The target is an Mss4-like protein from Rhabditidae, a family of nematodes. Its site combines an exposed strand edge, nearby charged side chains and a helix near the amino terminus.

Target sequence: MQVPLKLQLFAIKPQPANTPVNGKCEKVNKDDLINEDDRNLHKIVCRRCKSVIFPEDVVMTVDNQPYQLRVMTHQGKGAPSFEKISWWWYTESDMVFDTVGWQTIDKKKVLMCGDCELGPIGFRSEDNKKFWVAVERVKYEKS

Starting 68-residue minibinder: GYTVKVKFEDKETGVGFVKLFPDKTEEQLRKEMRKIAETIDYVRIIMYNPEAKELGEKLYEEFLKELQ

Predicted complex (target, then binder):
């Protein structure tokens, strides 16, 4: 049983154009992001609206897995230009997310902030079971 | 309060999201679910908190009756 979905709630239009956002945050040190169990030490939050994408201690990083993502935009579709990203927060469970959104752009299944739609912040596998969020496209909320 | 995690997805477009509703009263959850249901064409609602499952199903059933 399905209820109709309009995702325009997430596309509040304070911006008339889908302008690019710098695809990388400030420099981050890997050792500052990982706890003793090799999972995220801090909450992982949206760069723009600060909504929590992952709570503490739920995801691990993977390195050296290159994937092309469009430069981020405020409405999640991405700019025409691409960046190569190789460093990700990885999970095989959609249940560990506190917020996330997804869409398909040019046959790629990309992720965005589920509250403000800033993205792409990552991608998911074709079978929707694996999720990668770019370490450099998010922020970290230290307690 | 109730904490629920909800997954929504439009089957026609494949666009969707997961959203956490932390520490809500029944009345606050009812309001949030109605807003989503009124603006969302297709949704598969999946409740992740057993304490709120019955409430979520009740709210979903009430909304379906209003669509008739």
């Amino acid at each position: 049983m399905q209820v109709p979905l309009k995702l325009q709630l997430f596309a509040i239009k304070p911006q008339p154009a889908n302008t690019p956002v710098n695809g990388k945050c400030e420099k981050v040190n890997k050792d500052d992001l990982i706890n003793e169990d090799d999972r995220n030490l801090h909450k992982i939050v949206c760069r723009r609206c600060k909504s929590v994408i992952f709570p503490e201690d739920v995801v691990m990083t993977v390195d050296n897995q290159p994937y092309q993502l469009r430069v981020m935009t405020h409405q999640g579709k991405g700019a025409p230009s691409f960046e190569k990203i190789s460093w990700w927060w990885y999970t095989e469970s959609d249940m560990v997310f506190d917020t996330v959104g997804w869409q398909t752009i040019d046959k790629k299944k990309v992720l965005m902030c589920g509250d403000c739609e800033l993205g792409p912040i990552g991608f998911r596998s074709e079978d929707n079971k694996k999720f990668w969020v770019a370490v450099e496209r998010v922020k970290y909320e230290k307690s | 309060g109730y904490t629920v995690k909800v997954k929504f997805e439009d089957k026609e477009t494949g666009v969707g999201f997961v959203k956490l509703f932390p520490d809500k009263t029944e009345e606050q959850l009812r309001k949030e679910m109605r807003k989503i249901a009124e603006t969302i064409d297709y949704v598969r609602i999946i409740m992740y908190n057993p304490e709120a499952k019955e409430l979520g199903e009740k709210l979903y059933e009430e909304f379906l009756k209003e669509l008739q």

All structures and binding outcomes here are computational predictions, and none comes from an assay. Each step edits the current lead, the best binder so far, so edited residues are always the binder's.

Binder Val15 rests against target Leu7, while Ile40 grazes target Leu5 and Lys6. Does the V15A/I40K variant still hold on as well? Yes, about as well, in the prediction, and the starting design stays. Ala15 meets target Gln103 in a shifted pose and Lys40 brushes target Gln2, probably an even trade of minor contacts.

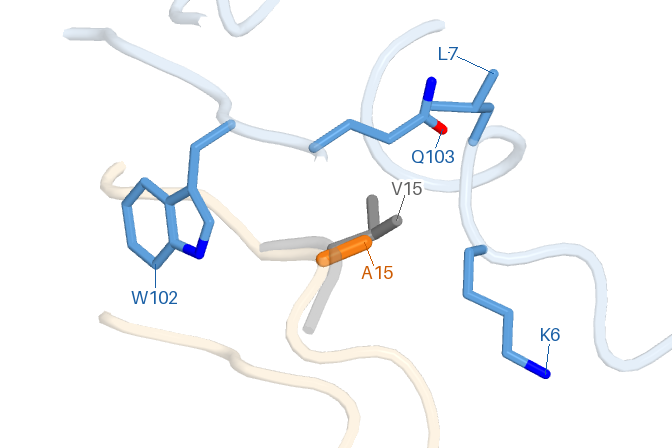
V15A, with the old side chain gray, the new orange, and target Leu7, Trp102 and Gln103 blue. Each close-up shows one of several predicted models, with close polar atoms joined by dashes; some don't hold up in repeat predictions, and the text doesn't count them.

Binder Val43 sits in a loop without lasting target contact. Is binding preserved with V43Y? Yes, predicted binding is essentially preserved. The pose shifts, but tyrosine finds no partner either.

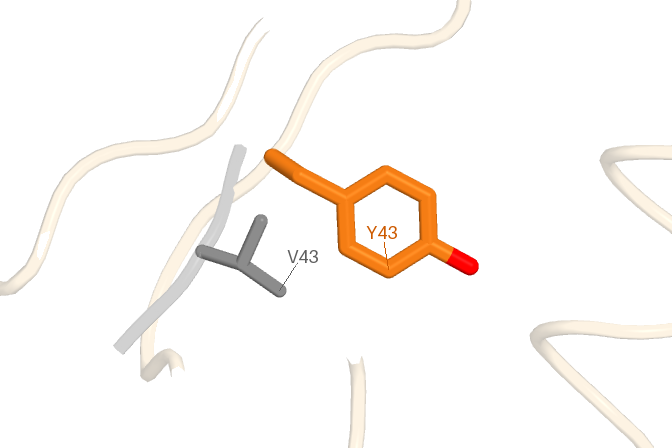
V43Y, with the old binder laid onto the new pose.

Ile40, on the binder's first helix, skims target Leu5 and Lys6. How does I40K alone change affinity? Predicted affinity hardly moves. Lysine makes no stable contact, suggesting a peripheral position.

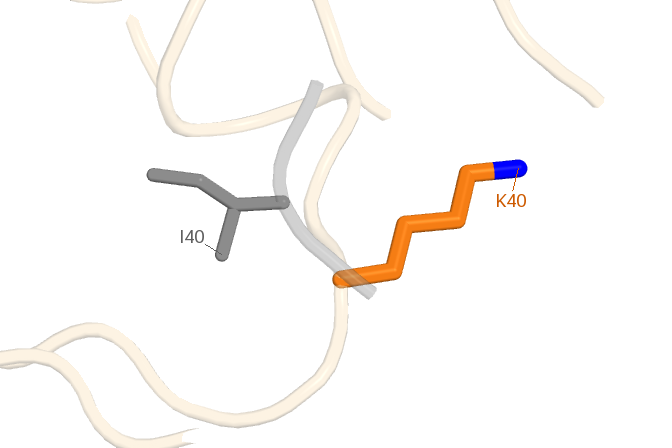
I40K, with the old binder laid onto the new pose.

Leu20, on the binder's second strand, touches target Asp98 and pairs with its backbone. Is L20V likely to hurt the interaction? No, the modelled interaction stays about the same. Valine keeps both contacts, and the backbone bond presumably needs no long side chain.

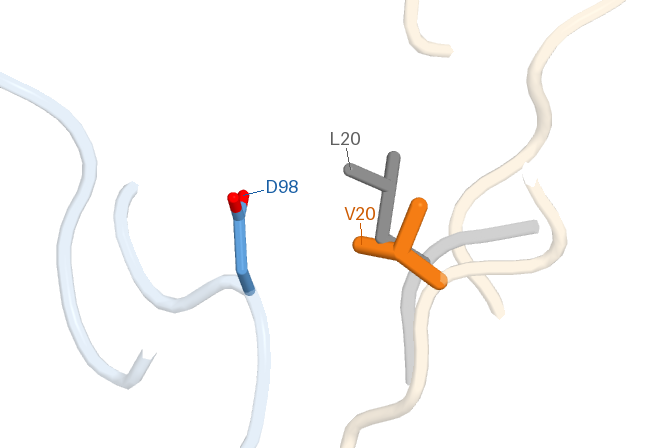
L20V beside target Asp98.

Glu9, on the binder's first strand, lies against target Trp102, hydrogen-bonds to it and forms a salt bridge with target Arg124. Where does E9D rank against the current lead? Above it in predicted binding, so it takes over. Aspartate keeps these interactions, and binder Gly14 gains a backbone bond with target Thr104. The shorter acid may encourage this shifted fit.

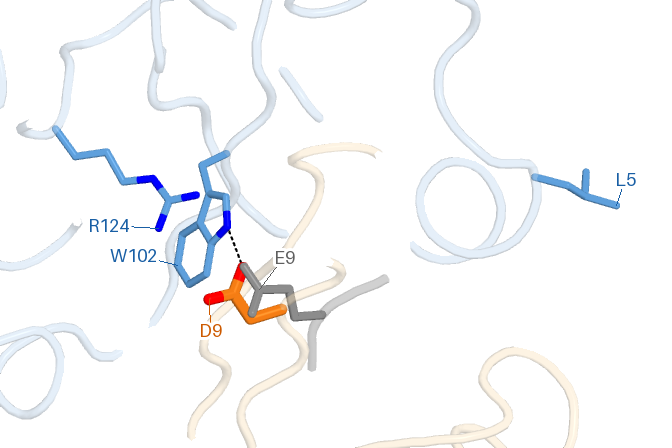
E9D with target Leu5, Trp102 and Arg124.

Binder Asp9 engages target Trp102 and Arg124, while Ile45, on the binder's third strand, has no regular partner. Does D9E/I45E make the binder less sticky? No, it is predicted to be far stickier and becomes the current lead. Glu9 keeps the same partners, Glu45 meets target Met95, and binder Lys5 settles against target Met95 and Phe97.

With position 9 restored, I45E alone separates this design from the start and accounts for the gain over it. Glu45 may help position binder Lys5, outweighing repulsion from nearby target Asp94.

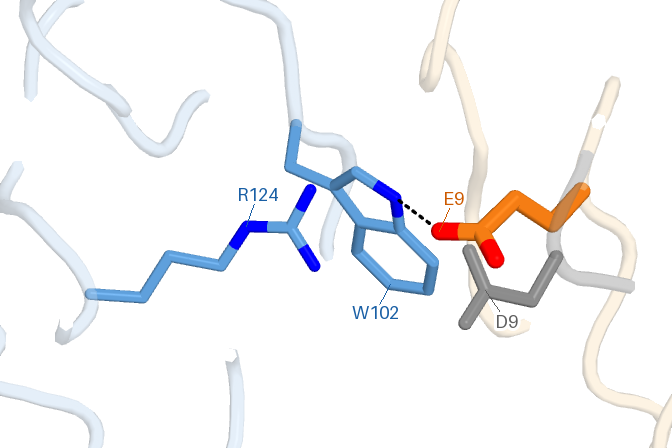
D9E with target Trp102 and Arg124.

Gly16, on the binder's second strand, pairs with the backbone of target Trp102. Does the G16I variant hold on as well? No, its predicted hold is far weaker. Isoleucine keeps the pairing and presses on that tryptophan, but binder Glu9 loses its hydrogen bond there. A branched side chain probably crowds the arrangement.

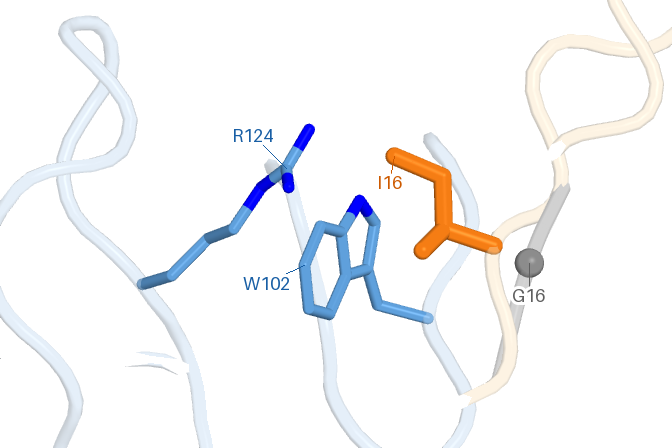
G16I with target Trp102 and Arg124.

Binder Glu9 bonds to target Trp102 and Arg124, and Thr39, on the binder's first helix, touches target Lys6 and Leu7. Is binding preserved with E9I/T39F? No, predicted binding is reduced. Ile9 still touches target Trp102 but forms neither polar bond, and Phe39 retains only target Lys6. Losing the acid is a plausible cause, though neither edit is isolated.

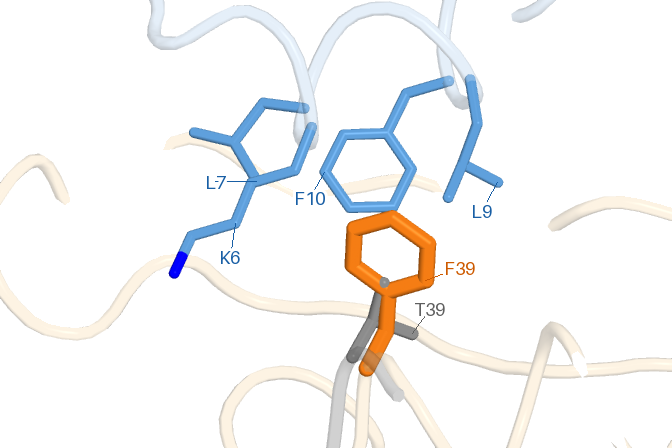
T39F with target Lys6, Leu7, Leu9 and Phe10.

Lys5, on the binder's first strand, hydrogen-bonds to the backbone of target Met95 and Phe97 and pairs with the charge of target Asp98. Binder Glu9 engages target Trp102 and Arg124. How does K5R/E9I change affinity? It lowers predicted affinity sharply. Arg5 keeps the polar bonds but packs only against target Met95, while Ile9 again loses its polar links. Both losses may contribute.

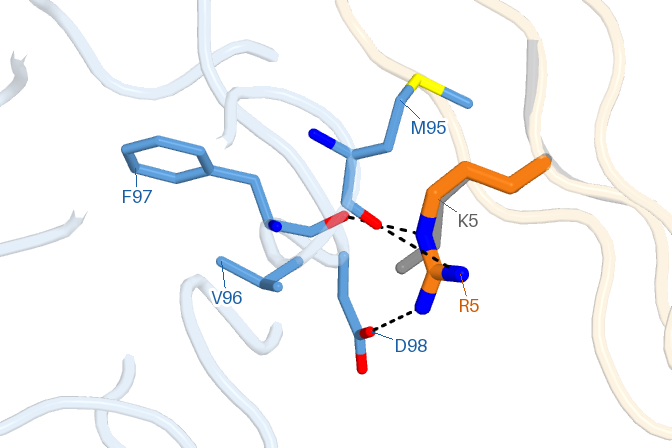
K5R with target Met95, Phe97 and Asp98.

Binder Gly16 pairs with target Trp102, and Thr39 leans on target Lys6 and Leu7. Is G16V/T39W likely to hurt the interaction? Yes, the predicted damage is severe. No reliable bound arrangement emerges, so new contacts are unknown. Added bulk at either position could be responsible.

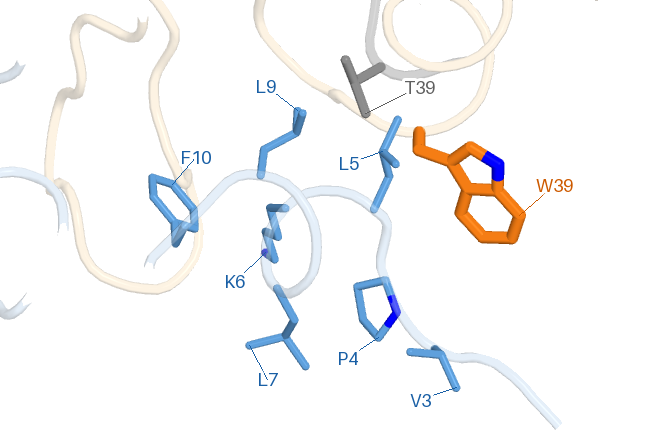
T39W with target Lys6, Leu7, Leu9 and Phe10.

Glu32, on the binder's first helix, only just reaches target Phe10. Where does E32H rank? Level with the current lead in predicted binding, and it is not kept. Histidine makes no lasting contact, so the original touch probably matters little.

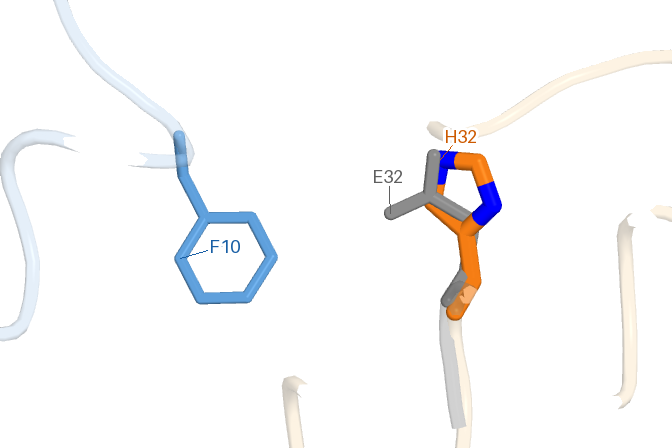
E32H near target Phe10.

Binder Tyr42, further along that helix, lies against target Pro4, Lys6 and Leu7. Does Y42H make the binder less sticky? Yes, much less sticky, as modelled. Histidine gives up those contacts, and binder Thr39 loses target Leu7. The smaller, more polar ring seems unable to cover this patch.

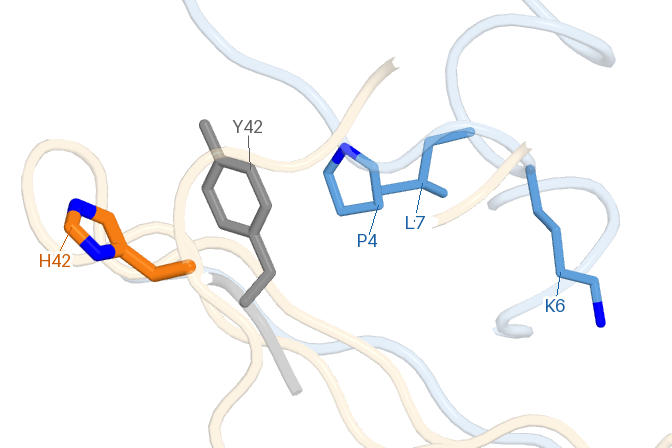
Y42H with target Pro4, Lys6 and Leu7.

Phe17, on the binder's second strand, touches target Leu7, while binder Glu45 meets target Met95 near target Asp94. Does the F17W/E45L variant hold on as well? No, its computed hold is far weaker. In a shifted pose, Trp17 meets target Leu9, Leu45 has no steady partner, and binder Lys5 loses packing against target Met95 and Phe97. This fits a supporting role for Glu45, but the larger ring could also be at fault.

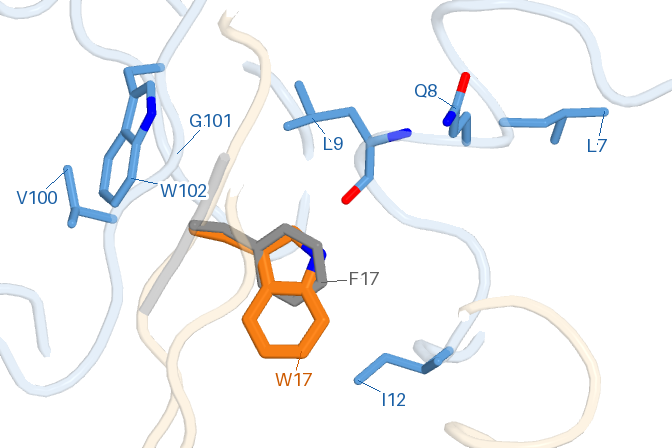
F17W with target Leu7, Leu9 and Trp102.

Phe8, on the binder's first strand, nestles against target Leu7 and Phe10, and binder Glu32 grazes the latter. Is binding preserved with F8R/E32Q? No, predicted binding falls steeply, and the binder cannot be placed with confidence. Charge in a greasy patch is the likelier cause, since position 32 tolerates histidine, but these edits are not tested separately.

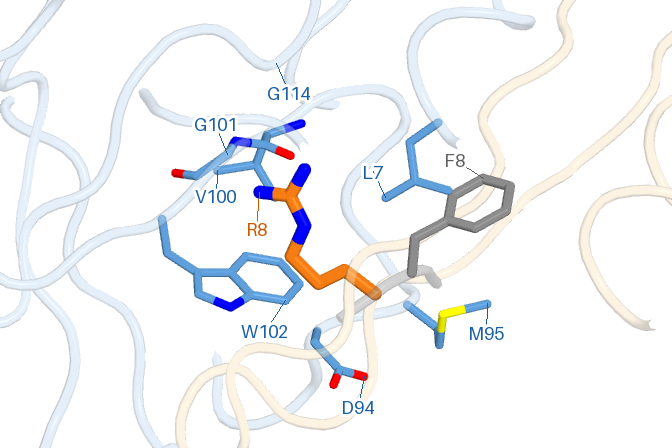
F8R laid onto the earlier design's pose, with target Leu7, Val100 and Trp102.

On the binder's second strand, Val15 now touches target Met1, and Phe21 touches target Phe10. How does V15N/F21W change affinity? Predicted affinity is about unchanged, and the current lead stays. Asn15 hydrogen-bonds to target Gln2 and the backbone of target Thr104, while Trp21 keeps the old ring's partner. The new bonds may merely offset displaced water and packing lost elsewhere.

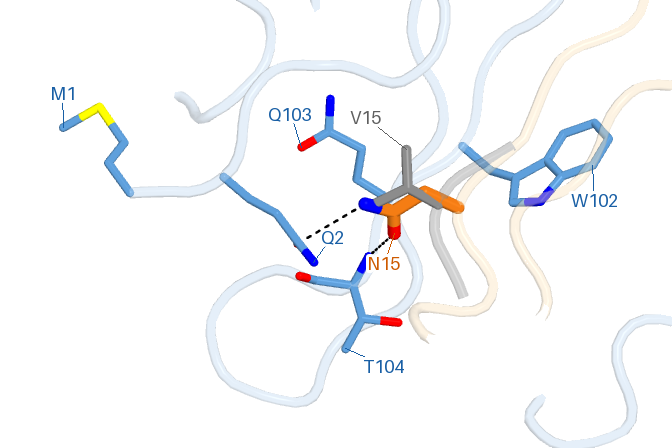
V15N with target Met1, Gln2, Gln103 and Thr104.

Binder Pro22 lies in a loop after the second strand, without lasting target contact. Is P22V likely to hurt the interaction? Yes, badly, according to the prediction. Valine finds no partner either, but the pose shifts and binder Phe8 loses target Leu7 and Phe10. Local contacts do not explain this; proline's rigidity may help keep the strands aligned.

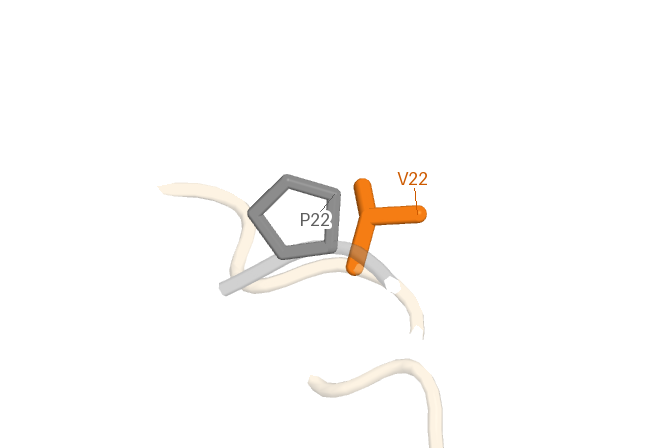
P22V in the binder.

Val18, midway along the binder's second strand, pairs with the backbone of target Val100 and packs against target Val100 and Trp102. Where does V18Y rank? Far below the current lead in predicted binding. Tyrosine keeps the pairing and adds a hydrogen bond to target Asp94, but binder Lys5 loses packing and its salt bridge. The large ring probably displaces that lysine.

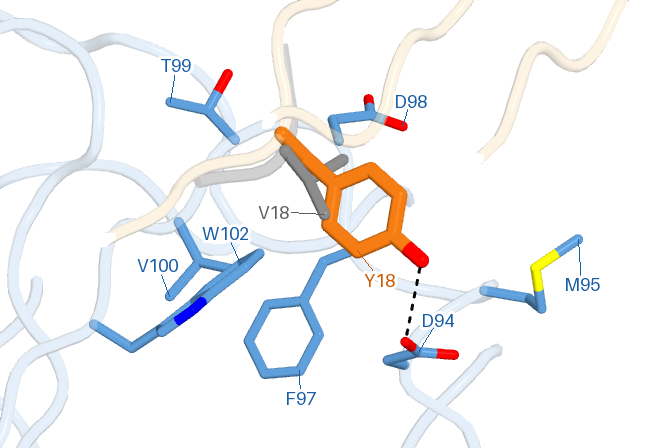
V18Y with target Asp94, Asp98, Val100 and Trp102.

Binder Lys5 makes both polar and packing contacts with target Met95, Phe97 and Asp98. Does K5L make the binder less sticky? Yes, it is predicted to be far less sticky. Leucine only touches target Met95. Lacking an amino group, it forms neither the hydrogen bonds nor the salt bridge, which likely explains the drop.

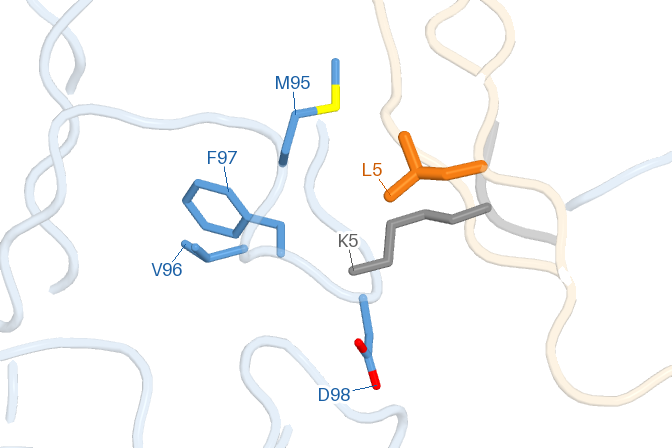
K5L with target Met95, Phe97 and Asp98.

The best design overall comes from the D9E/I45E step. It differs from the start only by I45E and is predicted to bind far better.

Final sequence: GYTVKVKFEDKETGVGFVKLFPDKTEEQLRKEMRKIAETIDYVREIMYNPEAKELGEKLYEEFLKELQ

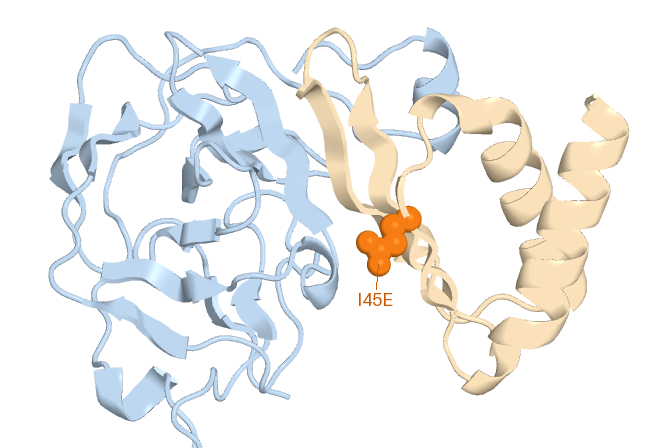
The final complex, with the target pale blue, the binder pale orange and the I45E side chain as orange spheres.

The predictions favor a binder whose Gly16, Val18 and Leu20 pair backbone to backbone with target Trp102, Val100 and Asp98. Glycine suits position 16 and a compact hydrophobic side chain suits 18, while 20 accepts leucine or valine.

Around that strand, they favor lysine at binder position 5 for target Asp98 and the neighboring backbone, an acid at 9 for target Trp102 and Arg124, and glutamate at 45 beside target Met95. Binder Phe8 and Tyr42 supply aromatic cover for the target's amino-terminal region, and binder Pro22 appears to support the fit indirectly.

Binder positions 15, 21, 32, 40 and 43 tolerate the replacements tried, without predicted gain. The predictions argue against bulk at 16 or 18 and against replacing binder Lys5, Pro22 or Tyr42. Less certainly, because the evidence comes from paired edits, they disfavor charge at 8 and removal of the acid at 9.